# Fitting a helical minibinder to a CesT family chaperone

How can a helix cover a patch of leucines and aromatic rings while also satisfying the charges and exposed backbone around it? That is the problem posed by this site on a CesT family type III secretion chaperone from Succinatimonas hippei.

Target sequence: MQNQYLNALCNFLGIDCNCENDGIAILNYEGRDLVFSFNPAENSYLLQYSLGSVAEIKSAFVYRKLLSANFLRLGTYGASYALDERNEEILVNYEIALTGLSVEDFLSELAKFLKITQQCKKDFKNLLSCLTDSLSKASAQTEKQDTTQWLNV

Starting minibinder, 75 residues: MEVSVESLKKAIKSFIKAKKEGENVAEMAKRLSEIRNLFKKLKEAGLLTEEEEKKFEKAINSMKLMILVKAASSQ

Predicted starting complex, target first:
Amino acid sequence: MQNQYLNALCNFLGIDCNCENDGIAILNYEGRDLVFSFNPAENSYLLQYSLGSVAEIKSAFVYRKLLSANFLRLGTYGASYALDERNEEILVNYEIALTGLSVEDFLSELAKFLKITQQCKKDFKNLLSCLTDSLSKASAQTEKQDTTQWLNV
Amino acid sequence: MEVSVESLKKAIKSFIKAKKEGENVAEMAKRLSEIRNLFKKLKEAGLLTEEEEKKFEKAINSMKLMILVKAASSQ
Repeated sequence: MQNQYLNALCNFLGIDCNCENDGIAILNYEGRDLVFSFNPAENSYLLQYSLGSVAEIKSAFVYRKLLSANFLRLGTYGASYALDERNEEILVNYEIALTGLSVEDFLSELAKFLKITQQCKKDFKNLLSCLTDSLSKASAQTEKQDTTQWLNV
Repeated sequence: MEVSVESLKKAIKSFIKAKKEGENVAEMAKRLSEIRNLFKKLKEAGLLTEEEEKKFEKAINSMKLMILVKAASSQ
């Protein structure tokens, strides 16, 4: 049986209630995947949103800043950063407990998460820009040499 | 309103611009209603590939979620 929460979301969106497959529903928001994973043991939805790739910038500094933001969720506005290491992507996660939650409150929590995702996306983009700018300044004196150096490895 | 893929793309771009400029929820909903009507007409006319149909459907769903977020932000 499909739960009332995704049914309400599907009705709001005007789509078929068949969007959930094996407890997972995938939508698009602002050009990126928004994933709903139902956890029957906790009676909750885990929401995930992709922020972007770290495949080209694998930096301990970036990972440290993301971990620091997770401290008491103060830097994530109540969500949490995560690394999908297989795809080398940064995600933001948020859990919605369903016990005692109205459909209207579920949609309100989803809206809250969607606002958080866009702020985290800006923060992540700014973090990568800061690192890229620092690398550009450092490499301005030794440009060109960095590309040939990896060929020697 | 012209029923074409180009008109649908223009309407979507206009929706995104209006969102960034802070247009109210009621006006945003009107824009989305027009976008959905254009999409429906293009589907019925067979003017969309299967890939385009899925792409625009995802975009329309995303725009509806944007309206949900904007409505909640008035709290």

Every verdict on binding here comes from assessing predicted interfaces, so structures and outcomes alike are computed, not measured.

At the start, binder helix 3 lays Leu65, Leu68 and Val69 across a patch that includes target Phe12, Leu13, Tyr29 and Leu114. Binder Lys19, Ser62 and Met66 gather around target Glu30. All substitutions are in the binder, and each mutant is compared with the reference, the best design so far.

## Mutant 1

Problem: How does p.Arg36Gln + p.Lys58Arg + p.Ala59Asp + p.Ala72Asp compare with the start?

Solution: It comes out ahead in the prediction and becomes the reference. On helix 3, Ala72 only grazes target Ala111, whereas Asp72 rests against it, hydrogen-bonds to target Ser108 and forms a salt bridge with target Lys115. Arg58 settles against target Asn28, while Gln36 and Asp59 make no lasting contact. Asp72 plausibly contributes most, although its effect is not isolated.

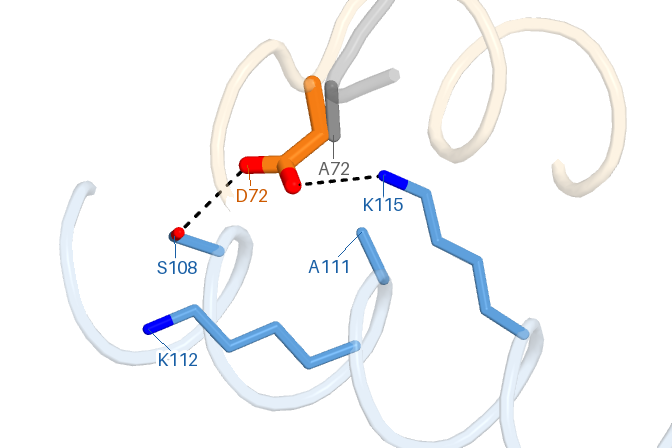
Close-up of p.Ala72Asp with target Ser108, Ala111 and Lys115, showing the old side chain gray, the new one orange and the target blue. Only one of the repeated predictions is pictured each time, with dashes for its possible hydrogen bonds; the text goes by what most predictions agree on, which may be fewer bonds.

## Mutant 2

Problem: What follows from p.Lys64Gly + p.Ser73Asp on helix 3?

Solution: The prediction puts this pair ahead, and both carry forward. Gly64 gives up the lysine's hydrogen bond to the target Leu13 backbone, but binder Gln36 now supplies one. Asp73 replaces an idle serine and joins Asp72 in pairing with target Lys115, suggesting that this edge suits negative charge.

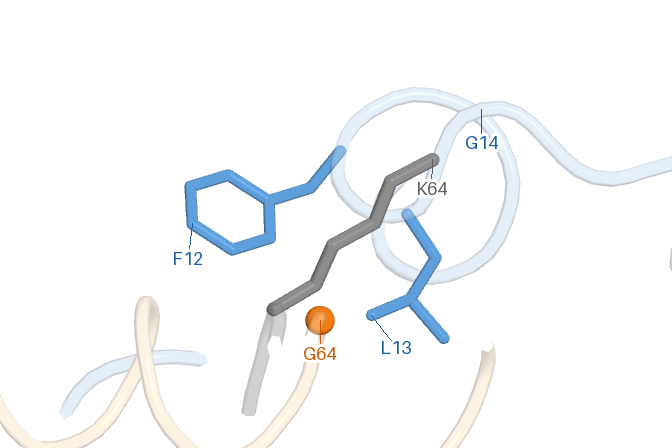
The p.Lys64Gly substitution beside target Phe12, Leu13 and Gly14.

## Mutant 3

Problem: Where does p.Ser62Gln + p.Leu65Thr land?

Solution: It lands far behind, with no reliably predicted complex. In the reference, Ser62 hydrogen-bonds to the backbone of target Asn28 and Glu30, and Leu65 nestles among target Leu13, Leu27, Tyr29 and Leu114. Glutamine may be too long for the first role, and threonine too short and polar for the second.

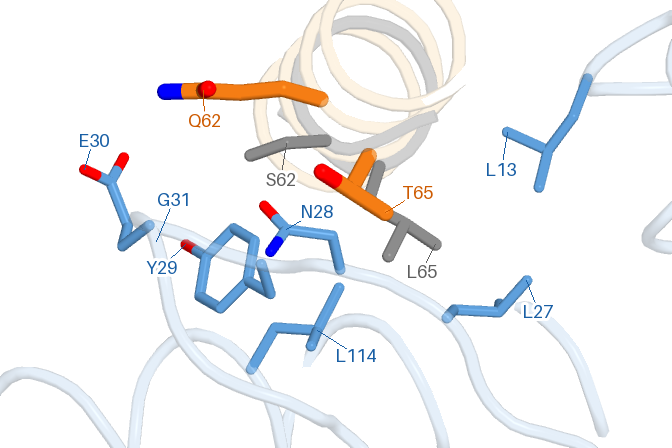
Close-up of p.Ser62Gln + p.Leu65Thr with target Leu13, Asn28, Tyr29 and Glu30.

## Mutant 4

Problem: What about p.Ser62Thr + p.Gly64Ala + p.Leu65Tyr + p.Asp72His?

Solution: This mutant falls far behind in the prediction, and its placement is uncertain. Tyrosine may crowd the leucine's hydrophobic pocket, and histidine removes a negative charge facing target Lys115. The four effects cannot be separated.

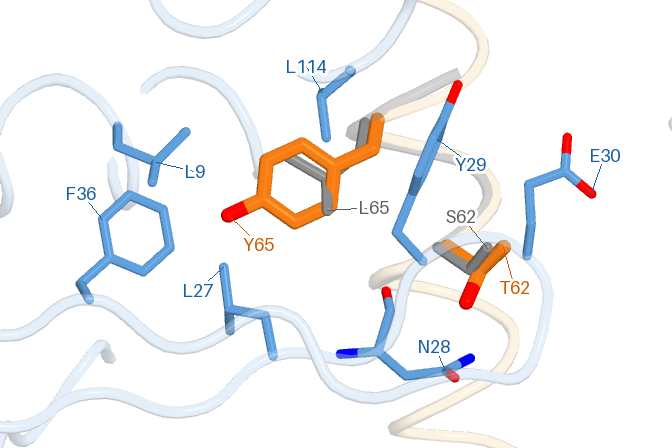
The p.Ser62Thr + p.Leu65Tyr substitutions, overlaid on the reference pose near target Leu27, Tyr29 and Leu114.

## Mutant 5

Problem: How does p.Asp59Glu + p.Ser62Ala fare?

Solution: It comes out far behind in the prediction. Ala62 loses the serine's hydrogen bonds to target Asn28 and Glu30, and binder Arg58 loses its backbone hydrogen bond with that asparagine. Position 59 hardly engages the target either way, so the missing hydroxyl is the likelier cause.

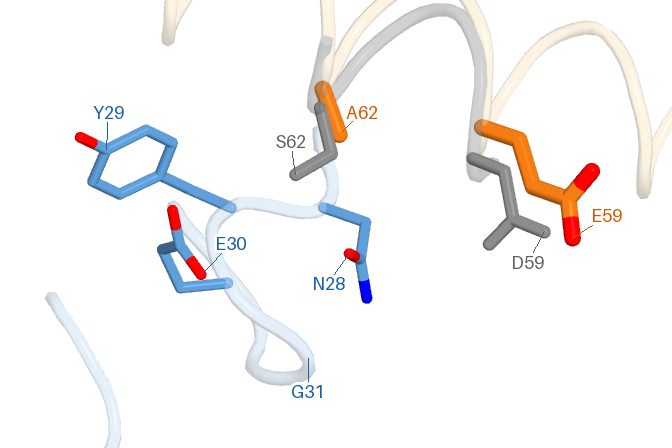
Close-up of p.Asp59Glu + p.Ser62Ala with target Asn28, Tyr29 and Glu30.

## Mutant 6

Problem: What does p.Arg58Lys + p.Asp59Ala, a return to two starting residues, do?

Solution: The prediction is about level, and the reference stays. Lys58 still leans on target Asn28 but lacks the arginine's hydrogen bond there and its salt bridge to target Asp33. Ala59 makes no stable contact. The lost bonds appear dispensable here.

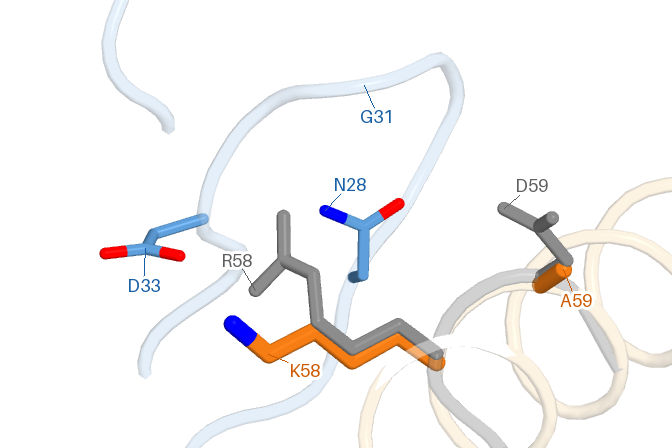
The p.Arg58Lys + p.Asp59Ala substitutions near target Asn28 and Asp33.

## Mutant 7

Problem: What is the effect of p.Gln36Met + p.Asn61Asp?

Solution: It moves ahead in the prediction and becomes the reference. On helix 2, Met36 trades a hydrogen bond to the target Leu13 backbone for packing against target Gly14. On helix 3, Asp61 only brushes target Ile15, where asparagine sits closer. These contacts do not readily explain the gain.

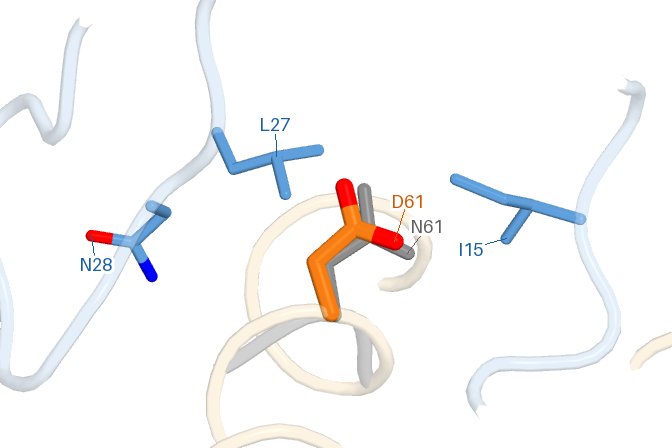
Close-up of p.Asn61Asp with target Ile15, Leu27 and Asn28.

## Mutant 8

Problem: How does the design respond to p.Leu65Ile + p.Val69Phe?

Solution: It drops far behind, and the prediction finds no trustworthy arrangement. Leu65 and Val69, a helical turn apart, both meet target Leu114 in the reference. Their replacements remain hydrophobic, which points to shape: isoleucine branches nearer the backbone, and phenylalanine needs much more room.

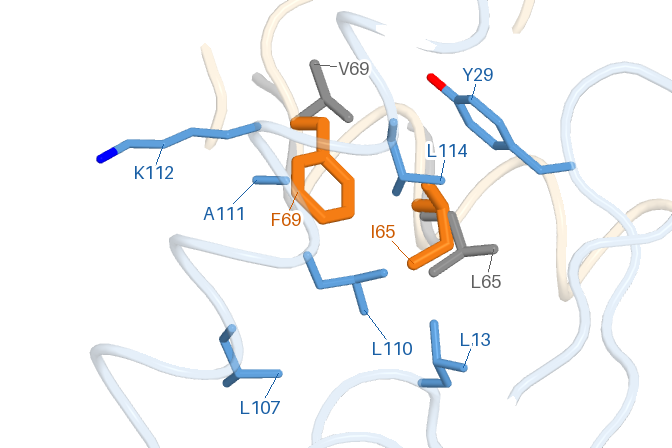
The p.Leu65Ile + p.Val69Phe substitutions, overlaid on the reference pose near target Leu13, Tyr29 and Leu114.

## Mutant 9

Problem: What happens with p.Lys19Val + p.Asp61Glu + p.Val69Thr + p.Asp73Leu?

Solution: The prediction places it far behind. Val19, on helix 1, loses the salt bridge to target Glu30, and Leu73 loses the one to target Lys115. Thr69 brings a hydroxyl near the hydrophobic target Leu114. New contacts, including Glu61 with target Leu27 and Leu73 with target Leu107, apparently cannot compensate.

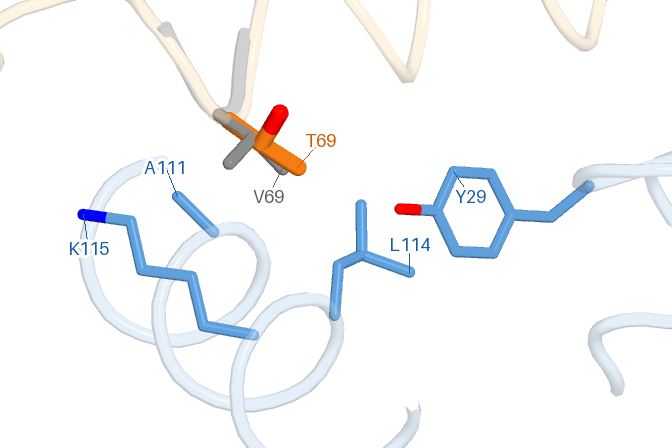
Close-up of p.Val69Thr with target Ala111, Leu114 and Lys115.

## Mutant 10

Problem: Where does p.Met66Arg + p.Asp72Trp leave the design?

Solution: It trails far behind in the prediction. Arg66 replaces methionine's packing against target Glu30 with a salt bridge. Trp72 keeps a hydrogen bond to target Ser108 but cannot pair its charge with target Lys115, being neutral. Either substitution could be responsible.

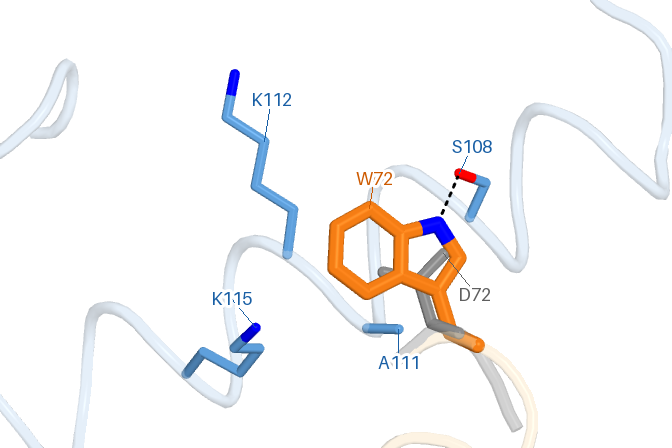
The p.Asp72Trp substitution beside target Ser108, Ala111 and Lys115.

## Mutant 11

Problem: What comes of p.Glu57Ala + p.Ala71Ile on helix 3?

Solution: This pair comes out ahead in the prediction and is kept. Ile71 reaches target Phe12, which alanine does not, while position 57 has no lasting contact before or after. Added hydrophobic cover for the aromatic ring is the likeliest explanation.

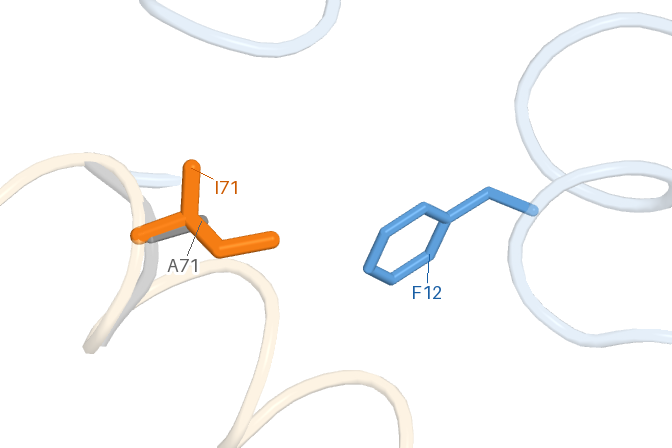
Close-up of p.Ala71Ile with target Phe12.

## Mutant 12

Problem: How does p.Ser62Thr + p.Met66Arg compare?

Solution: The prediction puts it behind. Thr62 retains a hydroxyl and the hydrogen bonds to the target backbone, and bonds further with target Asn28. Arg66 pairs with target Glu30, but binder Lys19 loses that partner, so one salt bridge merely replaces another.

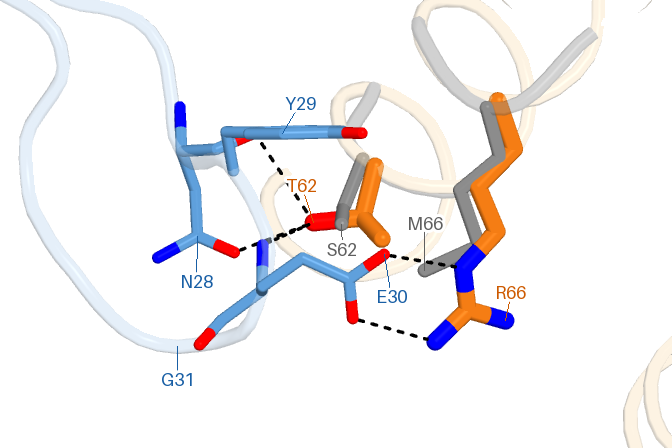
The p.Ser62Thr + p.Met66Arg substitutions beside target Asn28, Tyr29 and Glu30.

## Mutant 13

Problem: What does p.Ser14Gly + p.Asp61Ser change?

Solution: The design falls behind in the prediction. Binder position 14 stays off the interface, and Ser61, like aspartate, only skims target Leu13, Leu27 and Asn28. The contacts offer no clear reason, although glycine may destabilize helix 1.

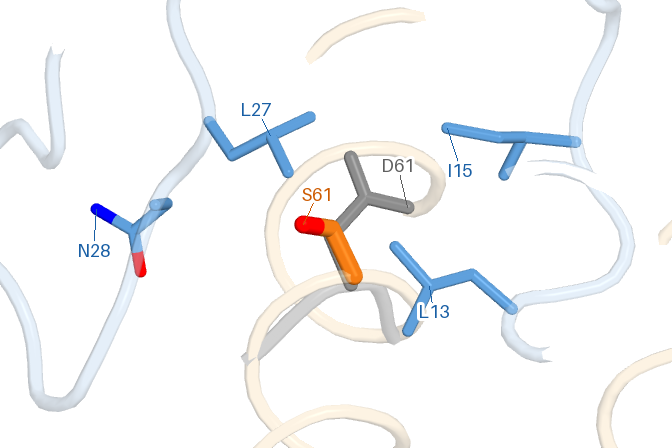
Close-up of p.Asp61Ser with target Leu13, Ile15, Leu27 and Asn28.

## Mutant 14

Problem: How does p.Phe39Tyr + p.Ser62Thr turn out?

Solution: It finishes behind in the prediction. Position 39, on helix 2, has no settled target contact either way. Thr62 again adds hydrogen bonds, yet binder Lys19 loses its bridge to target Glu30, and Arg58 its hydrogen bond with target Asn28. Threonine's extra methyl may disturb the local fit.

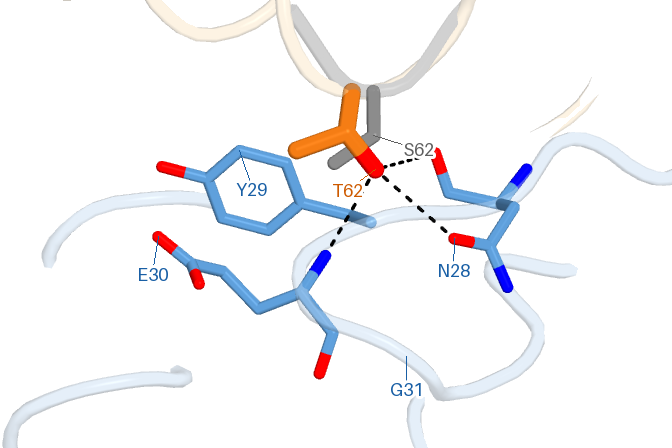
The p.Ser62Thr substitution beside target Asn28, Tyr29 and Glu30.

## Mutant 15

Problem: What results from p.Met36Gln + p.Met66Arg?

Solution: In the prediction it comes out far behind. Gln36 exchanges packing against target Gly14 for its earlier hydrogen bond to the target Leu13 backbone. Arg66 again pairs with target Glu30 while binder Lys19 lets go, suggesting that the two cations compete.

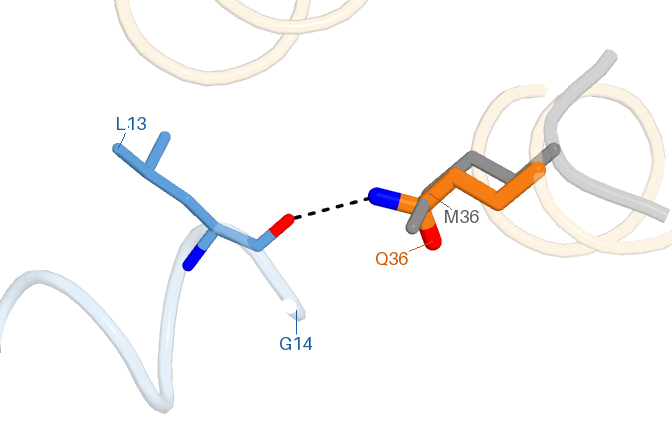
Close-up of p.Met36Gln with target Leu13 and Gly14.

## Mutant 16

Problem: Where does p.Lys19Met + p.Asp61Glu + p.Leu65Lys + p.Ile67Leu stand?

Solution: It stands far behind, without a dependable predicted placement. Lys65 would bury a charge among the target's leucines, and Met19 cannot form a salt bridge with target Glu30. Both seem likelier causes than the changes at 61 and 67, which touch the target only lightly in the reference.

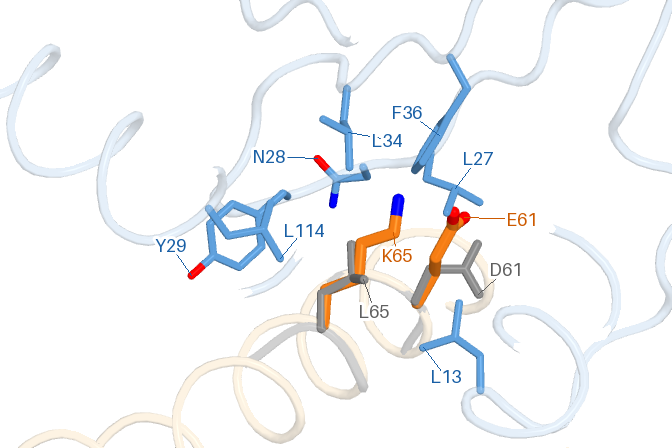
The p.Asp61Glu + p.Leu65Lys substitutions, overlaid on the reference pose near target Leu13, Leu27, Tyr29 and Leu114.

## Mutant 17

Problem: How does p.Glu51Ala + p.Met66Arg perform?

Solution: The prediction leaves it far behind. Arg66 pairs with target Glu30, binder Lys19 loses that bridge, and Leu65 slips off target Leu27. Position 51, on helix 3, makes no lasting contact, so suspicion falls on arginine, although it is never tested alone.

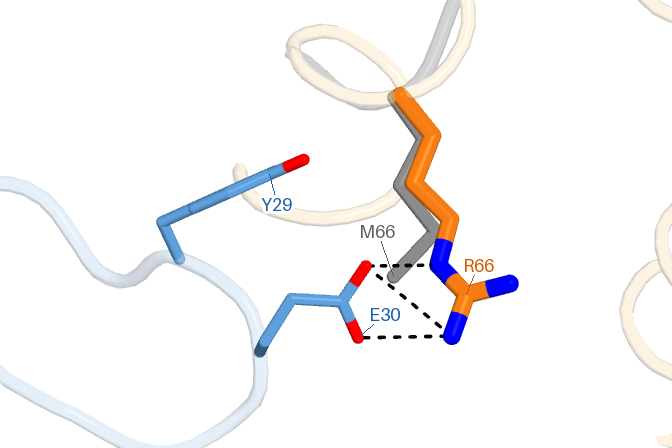
Close-up of p.Met66Arg with target Tyr29 and Glu30.

## What does this target want from a binder?

The best design overall is mutant 11, which also carries the substitutions of mutants 1, 2 and 7, with Met36 superseding Gln36. It comes out far ahead of the start in the prediction, with a confidently modelled interface.

Final sequence: MEVSVESLKKAIKSFIKAKKEGENVAEMAKRLSEIMNLFKKLKEAGLLTEEEEKKFARDIDSMGLMILVKIDDSQ

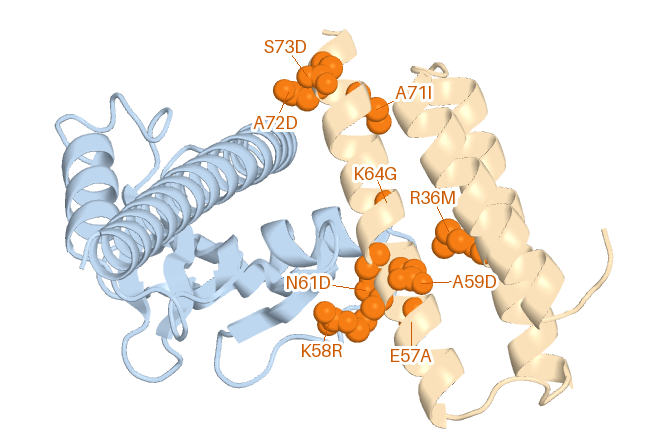
The final complex, with the target pale blue, the binder pale orange and side chains that differ from the start as orange spheres.

The predictions favor a closely fitted hydrophobic face on binder helix 3: Leu65 among the target's leucines and Tyr29, compact Val69 against target Leu114, and Leu68 and Ile71 on target Phe12. On one side, they favor the small hydroxyl of Ser62 beside the target backbone, with Met66 and Lys19 meeting target Glu30. On the other, they favor acidic Asp72 and Asp73 facing target Lys115. Binder Met36 and Asp61 are favored as a pair, while positions 58 and 59 appear more tolerant.

The predictions disfavor every tested mutant that replaces binder Ser62 or Leu65, puts arginine at 66, or removes the charge at 19, 72 or 73, although each such change comes with others. Additional hydrogen bonds or salt bridges do not guarantee stronger predicted binding, particularly when existing contacts give way.